Fitting an antibody to a Bradyrhizobium DUF6894 protein

An aspartate flanked by two more aspartates gives this binding site its most distinctive feature: a short, strongly acidic loop beside a set of strands. The target is a DUF6894 family protein from an unclassified Bradyrhizobium, and the binder is an antibody Fv. Every structure and outcome here reflects how a computational model sees the interface, and none comes from an experiment.

Target sequence: MIRYYFDVVIDDDVTVDEEGELLLDVGSARQEASRTLAEIARDDLRLERTIAHLSIIMRTAKGPVCEVIFEWDPKSLQ

Starting design: VH: EVTLKESGPALVKPTQTLTLTCTFSGFLWDKDITTLGWIRQPPGKALEWLANINYEDEKHYNPSLKNRLTISKDTSKNQVVLTMTNMDPVDTATYYCARARRNIFEVWGQGTMVTVSS VL: DIQMTQSPSSLSASVGDRVTITCLASEDILYYLAWYQQKPGKAPKLLIYAASFLASGVPSRFSGSGSGTDYTLTISSLQPEDFATYYCQQHYSRSLTFGGGTKVEIK

Co-folded model of the target and the binder:
Amino acid sequence: MIRYYFDVVIDDDVTVDEEGELLLDVGSARQEASRTLAEIARDDLRLERTIAHLSIIMRTAKGPVCEVIFEWDPKSLQ
Amino acid sequence: EVTLKESGPALVKPTQTLTLTCTFSGFLWDKDITTLGWIRQPPGKALEWLANINYEDEKHYNPSLKNRLTISKDTSKNQVVLTMTNMDPVDTATYYCARARRNIFEVWGQGTMVTVSS
Amino acid sequence: DIQMTQSPSSLSASVGDRVTITCLASEDILYYLAWYQQKPGKAPKLLIYAASFLASGVPSRFSGSGSGTDYTLTISSLQPEDFATYYCQQHYSRSLTFGGGTKVEIK
């Protein structure tokens, strides 16, 4: 198991994850990041807030691994 | 396609106030704008960040220049305006407008050269 | 404010060379470091953000690495179009700061 950190990026604000979570592999970490993003996006819609950029930067002790981005583009999706 | 175009005077006299306008197009204001910022570059010198404004009207300024800078937006014209007071010859530079996301400047205008001279 | 120090200020290299540019932050910026390329008379272009993530359309010969206060841009095999000035920028603090730049010249 590897400790993954999930920094939440909302627009220009970064909330650094100092605690992290032990997960089996990068696939498990990507699933966790995706679930968290979906929850944040759902909560934002319920509160009628506007977010132009939402992502998670996944890190390990060795550095950033990937960025998981929630993208909203009505033109592309519809 | 996203475009940013800077406009303003090419020549300003010392002590005057500089007003620069960034006109953006190729995207919808409400959906696609996270932050617009201004960066300057004196001839042959490094980049210096000046100010950012986001779609919620939050503003952030370079602390060393904060007393001289005002950034604002005009949503009806798709414009962001930078005002810099008390211009001096050391302020001679190319001024860039750029679109920021995550405090990273992903799309830049071509820049406008401003000379401060008697 | 977080000071960014680039080295070297300039270097000369030949096509095909491996080029390494360093950027030192005055405090830990936790991988929040971007690199820009600027050619004469042009606006800067984003190459890398978050220390190691390539921006869209950037060739894979560009790579970034580092941690804490020390960061590196590497060009694995220099091409004619890579002769330019390179700037780092921390994006950890809202008080955004750029490095002094590194000019890469043809030998």

Numbering runs sequentially along each chain. Antibody residues are marked heavy or light, and all others belong to the target.

At the start, that central aspartate, Asp12, hydrogen bonds with heavy Thr35, heavy Arg102 and heavy Asn103, while light Arg94 forms a salt bridge with Asp13. The heavy chain also covers the target loop around Ala52, and the light chain lies across Val14, Ile57 and the stretch from Pro64 to Glu67. Each variant makes one substitution in the baseline, the best design so far, and is compared with it.

Problem: Can isoleucine stand in for a framework tyrosine, as in light Y49I?

Solution: The variant is predicted to bind far more weakly. Light Tyr49 rests against target Glu67 and hydrogen bonds to it. Isoleucine is shorter and has no hydroxyl, which may explain the loss, although the variant yields no reliable structure to inspect.

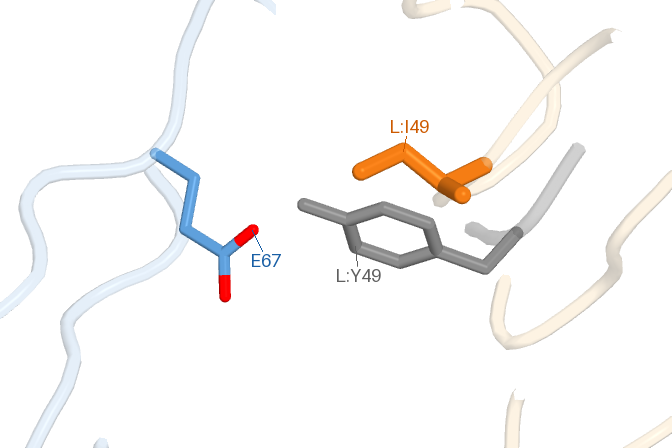
Light Y49I beside target Glu67, with the old side chain in gray, the new one in orange and the target in blue. Dashes in these pictures mark polar contacts in a single prediction; the text follows the consensus of the predictions, so the two can differ.

Problem: What does light F53L, phenylalanine to leucine in CDR-L2, do?

Solution: It is predicted to strengthen binding and becomes the baseline. Leucine keeps the ring's contacts with target Pro64, Val65 and Cys66 but gives up Glu67. Light Ala50 now touches Pro64, light Ser52 hydrogen bonds to the Pro64 backbone, and light Tyr31 replaces light Leu30 against Arg59. The smaller side chain may let the loop settle closer.

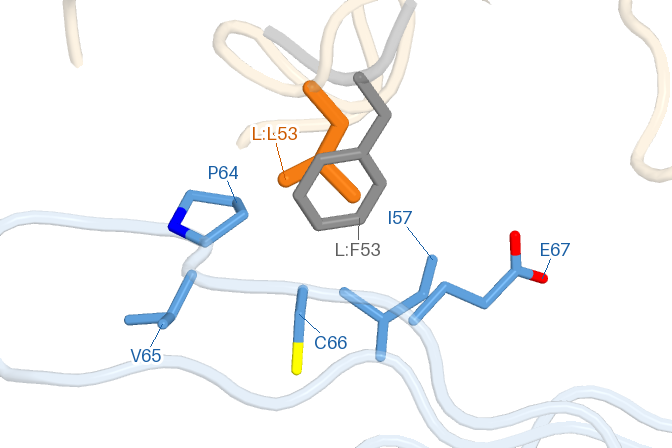
Light F53L with target Ile57 and Pro64 through Glu67.

Problem: How does a glutamate in CDR-L1, light Y31E, fare?

Solution: It is predicted to be very damaging. Light Tyr31 lies against target Arg59, Gly63 and Pro64, and the variant cannot be placed with confidence. Glutamate could in principle pair with the arginine, but it probably sacrifices a useful flat surface while bringing negative charge to an acidic target.

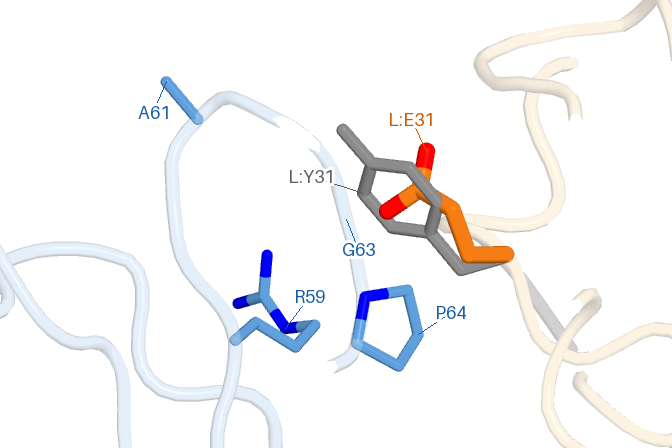
Light Y31E with target Arg59, Ala61, Gly63 and Pro64.

Problem: What follows from heavy N103L, asparagine to leucine in CDR-H3?

Solution: This is a better predicted binder, and the substitution is carried forward. Both residues press against target Asp12 and hydrogen bond to it through their own backbone, so that bond does not need the asparagine side chain. The unchanged contacts do not explain the gain.

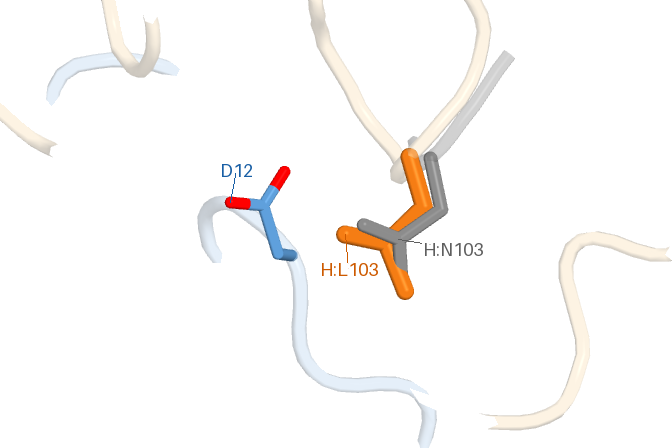
Heavy N103L next to target Asp12.

Problem: What if the framework tyrosine becomes positively charged, with light Y49R?

Solution: The substitution is predicted to impair binding severely. Arginine might seem a natural partner for target Glu67, yet no dependable complex emerges. Opposite charge apparently cannot replace the shape and hydrogen bonding of the tyrosine.

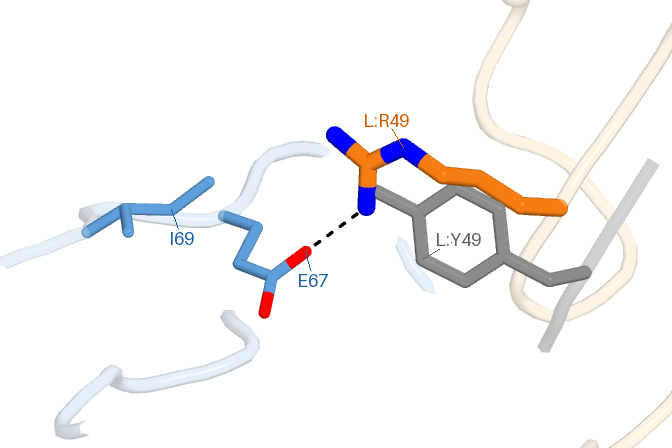
Light Y49R with target Glu67 and Ile69.

Problem: How does histidine compare with arginine in CDR-H3, in heavy R102H?

Solution: It is predicted to be tolerated, with no clear gain, so the baseline stands. Histidine keeps the contact with target Val9 and the backbone bond to Asp12, adds Val14, and loses His53 and the Glu67 salt bridge. Heavy Leu103 also loses its bond to Asp12. Heavy Arg101 now pairs with Glu67, which may compensate.

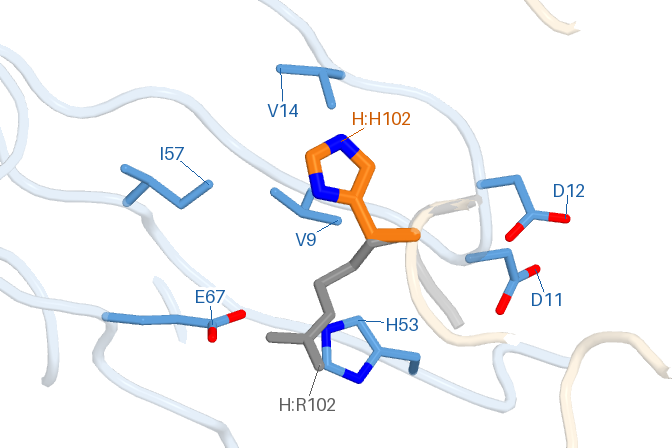
Heavy R102H among target Val9, Asp12, Val14, His53 and Glu67.

Problem: What happens with tryptophan in CDR-L2, light L53W?

Solution: The variant is a much poorer predicted binder. Light Leu53 fits against target Pro64, Val65 and Cys66, whereas the tryptophan version has no trustworthy placement. Since leucine also outperforms phenylalanine, large rings may be hard to accommodate here.

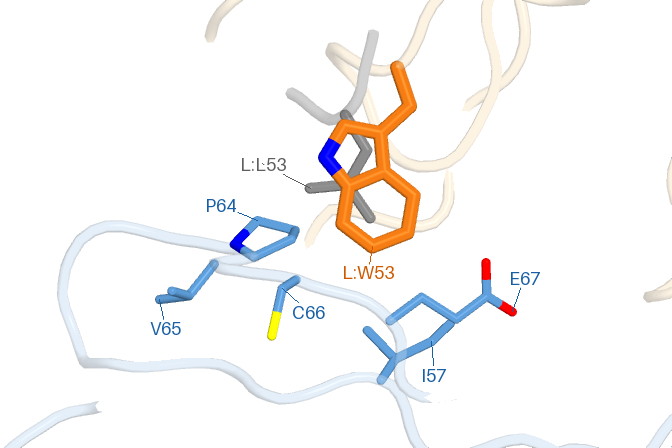
Light L53W with target Ile57 and Pro64 through Glu67.

Problem: Does valine suit the framework position, as in light Y49V?

Solution: It is predicted to weaken binding greatly. Valine only grazes target Glu67, without the tyrosine's hydrogen bond, and seems too short to span the gap. Elsewhere, heavy Tyr55 loses its hydrogen bond and packing with Asp11, suggesting that the disturbance spreads across the interface.

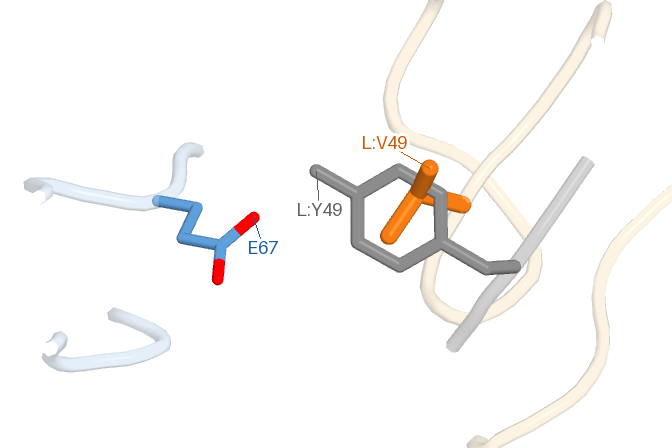
Light Y49V next to target Glu67.

Problem: What about threonine, which carries its own hydroxyl, in light Y49T?

Solution: This variant is also predicted to bind far more weakly, and its position on the target is uncertain. Threonine holds its hydroxyl close to the backbone, probably too far from target Glu67 to reproduce the bond that tyrosine makes from the end of its ring.

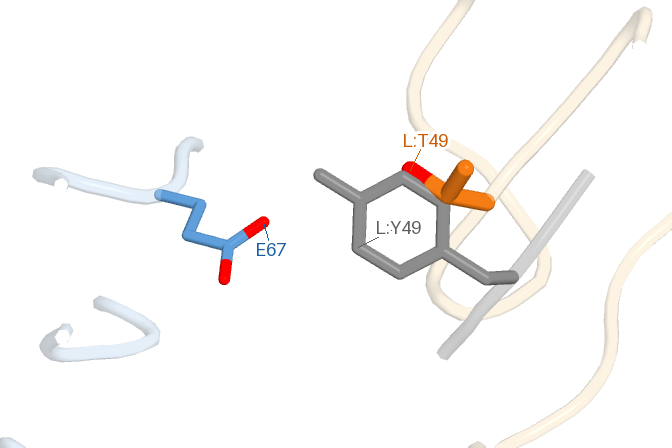
Light Y49T next to target Glu67.

Problem: What does reversing a charge in CDR-H2, heavy E56K, do?

Solution: It is predicted to improve binding and joins the baseline. The glutamate only brushes target Thr50, and the lysine brushes Thr50 and Asp11. Such faint contacts explain little, but charges act at a distance, and a positive side chain plausibly suits the acidic loop better than a negative one.

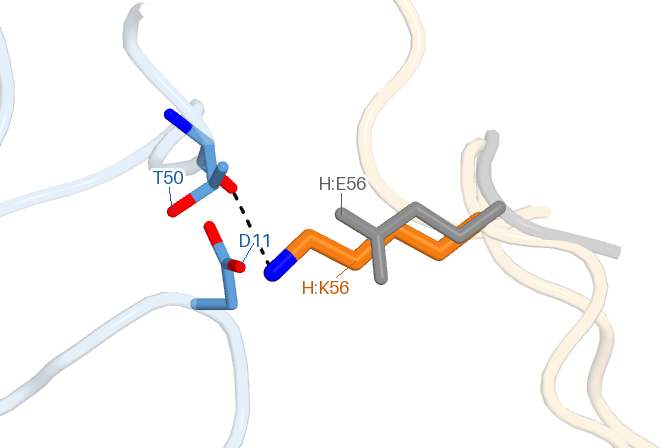
Heavy E56K with target Asp11 and Thr50.

Problem: How does a lysine in CDR-H1, heavy T35K, fare?

Solution: The variant is a poorer predicted binder. The threonine's hydrogen bond to target Asp12 becomes a salt bridge, but heavy Arg102 loses its backbone bond to that aspartate. Heavy Tyr55 also lets go of Asp11 while gaining contact with Thr50. The long lysine may disrupt more than its charge repays.

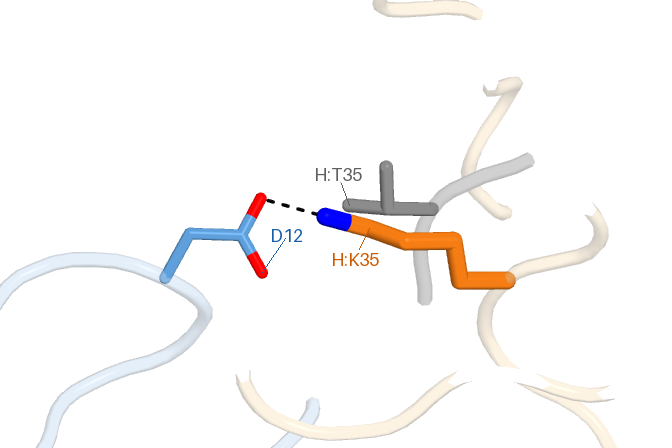
Heavy T35K next to target Asp12.

Problem: What comes of trading a CDR-H1 lysine for isoleucine, heavy K31I?

Solution: It is predicted to weaken binding. Heavy Lys31 makes only glancing contact with target Arg49, and isoleucine has no consistent partner. Losing positive charge near an acidic target may matter, but the contacts offer no clear explanation.

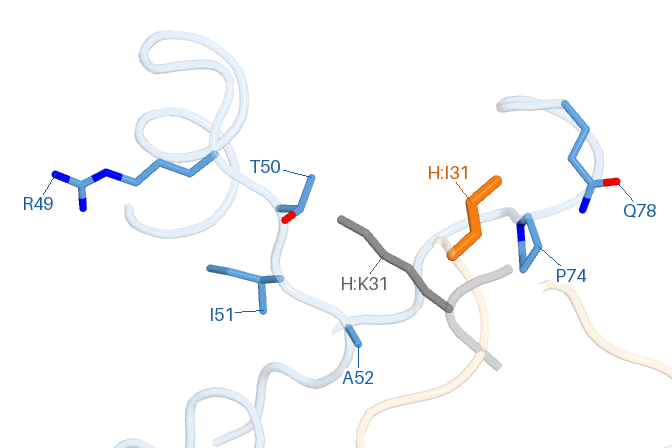
Heavy K31I with target Arg49 through Ala52, Pro74 and Gln78.

Problem: Can leucine take the place of a CDR-L1 tyrosine, in light Y32L?

Solution: The variant is predicted to bind more tightly and becomes the baseline. Leucine stays against target Val14 but gives up Ile57 and the hydrogen bond to Asp7. Neighbouring light Tyr31 takes over both roles and leaves Gly63, perhaps because the smaller leucine makes room. The gain comes even though heavy Thr35 loses its bond to Asp12 and heavy Tyr55 its packing against Asp11.

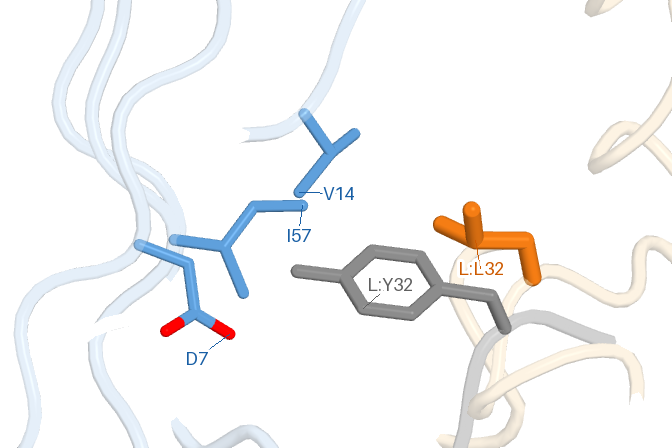
Light Y32L with target Asp7, Val14 and Ile57.

Problem: What does a positive charge in CDR-L2, light L53K, bring?

Solution: It is predicted to be highly damaging, and no convincing bound arrangement appears. Light Leu53 covers a largely nonpolar patch formed by target Pro64, Val65 and Cys66. Lysine probably matches that surface poorly, and shielding its charge from water would be costly.

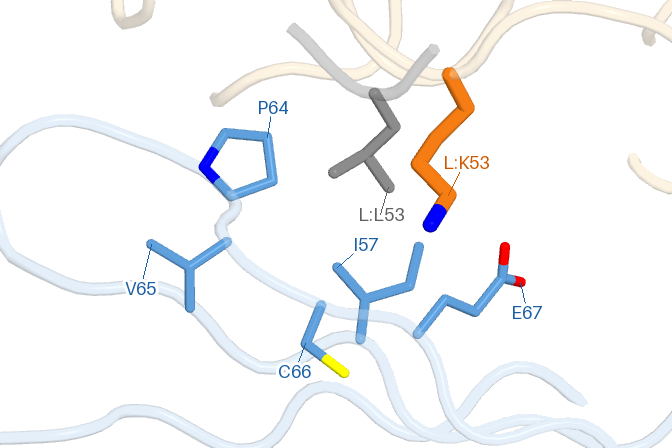
Light L53K with target Ile57 and Pro64 through Glu67.

Problem: How does heavy K31I behave on the current baseline?

Solution: This time it is predicted to be tolerated, though without a gain that would carry it forward. Heavy Lys31 now rests against target Arg49, and isoleucine again finds no lasting contact. Heavy Lys56 loses the salt bridge it has by now formed with Asp11, while heavy Tyr55 gains packing against Asp11 and Thr50. These shifts may cancel out.

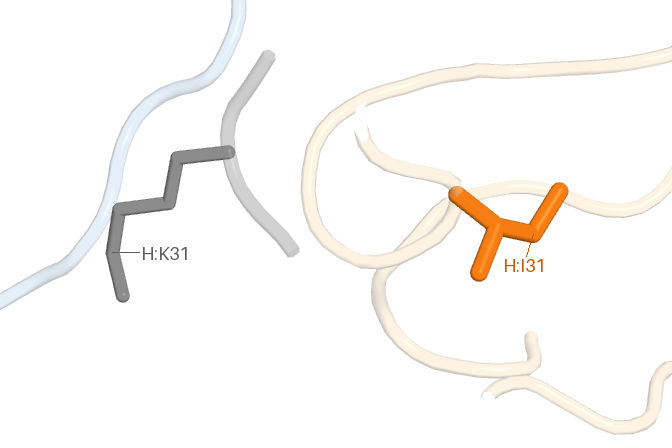
Heavy K31I, with the old binder laid onto the new pose and no target residue close enough to draw.

Problem: What changes with heavy Y55L, tyrosine to leucine in CDR-H2?

Solution: Predicted binding stays about the same, and the baseline is kept. Heavy Tyr55 hydrogen bonds to the backbone of target Thr50 and leans on Ala52, while leucine makes no persistent contact. Those interactions seem to contribute little.

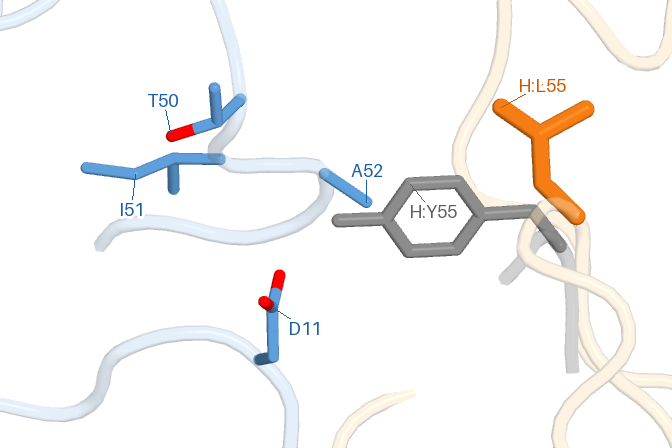
Heavy Y55L with target Asp11, Thr50, Ile51 and Ala52.

Problem: How does tryptophan fit in CDR-H3, as heavy R102W?

Solution: It is predicted to be roughly neutral, so arginine stays. Tryptophan keeps the backbone bond to target Asp12 and lies against Val9, Asp12, Val14 and Ile57. Heavy Arg101 picks up the vacated His53 contact and Glu67 salt bridge, and heavy Tyr55 trades Ala52 for Asp11. As with histidine, the neighbouring arginine appears to cover for the missing charge.

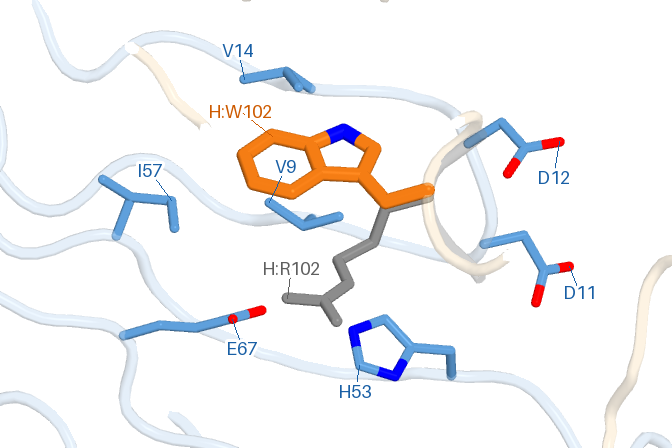
Heavy R102W among target Val9, Asp12, Val14, His53, Ile57 and Glu67.

Problem: What if the CDR-H2 tyrosine becomes glycine, heavy Y55G?

Solution: The variant is predicted to bind about as tightly as the baseline and is not adopted. The bond to target Thr50 and the contact with Ala52 disappear without replacement. Together with the leucine result, this suggests that the ring is dispensable in this background.

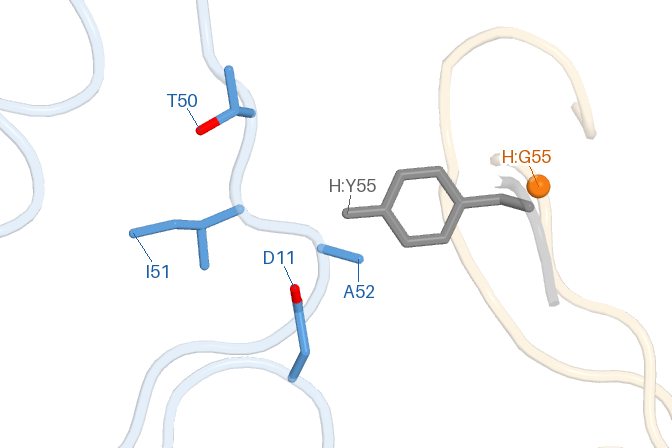
Heavy Y55G with target Asp11, Thr50, Ile51 and Ala52.

The best design overall combines light F53L, light Y32L, heavy N103L and heavy E56K. It is a far better predicted binder than the start, and its interface is modelled with confidence.

Final design: VH: EVTLKESGPALVKPTQTLTLTCTFSGFLWDKDITTLGWIRQPPGKALEWLANINYKDEKHYNPSLKNRLTISKDTSKNQVVLTMTNMDPVDTATYYCARARRLIFEVWGQGTMVTVSS VL: DIQMTQSPSSLSASVGDRVTITCLASEDILYLLAWYQQKPGKAPKLLIYAASLLASGVPSRFSGSGSGTDYTLTISSLQPEDFATYYCQQHYSRSLTFGGGTKVEIK

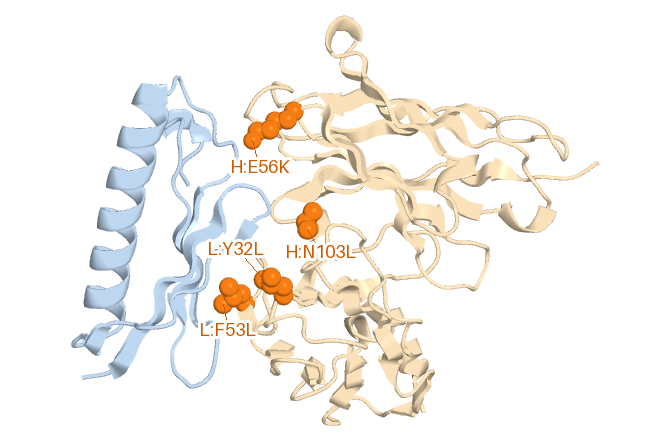
The final complex, with the target in pale blue, the binder in pale orange and the side chains that differ from the start as orange spheres.

The predictions favor an interface anchored by the light chain. Light Tyr49 offers a ring and a hydroxyl to target Glu67, and light Tyr31 bonds to Asp7 while spanning Ile57, Arg59 and Pro64. Medium-sized nonpolar side chains are preferred at light 53, against Pro64 through Cys66, and at light 32, against Val14.

On the heavy chain, they favor lysine at 56 near target Asp11, leucine at 103, and backbone hydrogen bonding from CDR-H3 to Asp12. Heavy 55 and heavy 102 accept quite different side chains, while lysine is the safer choice at heavy 31.

The choices to avoid, by these predictions, are isoleucine, valine, threonine or arginine at light 49, tryptophan or lysine at light 53, glutamate at light 31 and lysine at heavy 35. Acidic as this target is, added positive charge seems to help only where it leaves the surrounding packing and hydrogen bonds intact.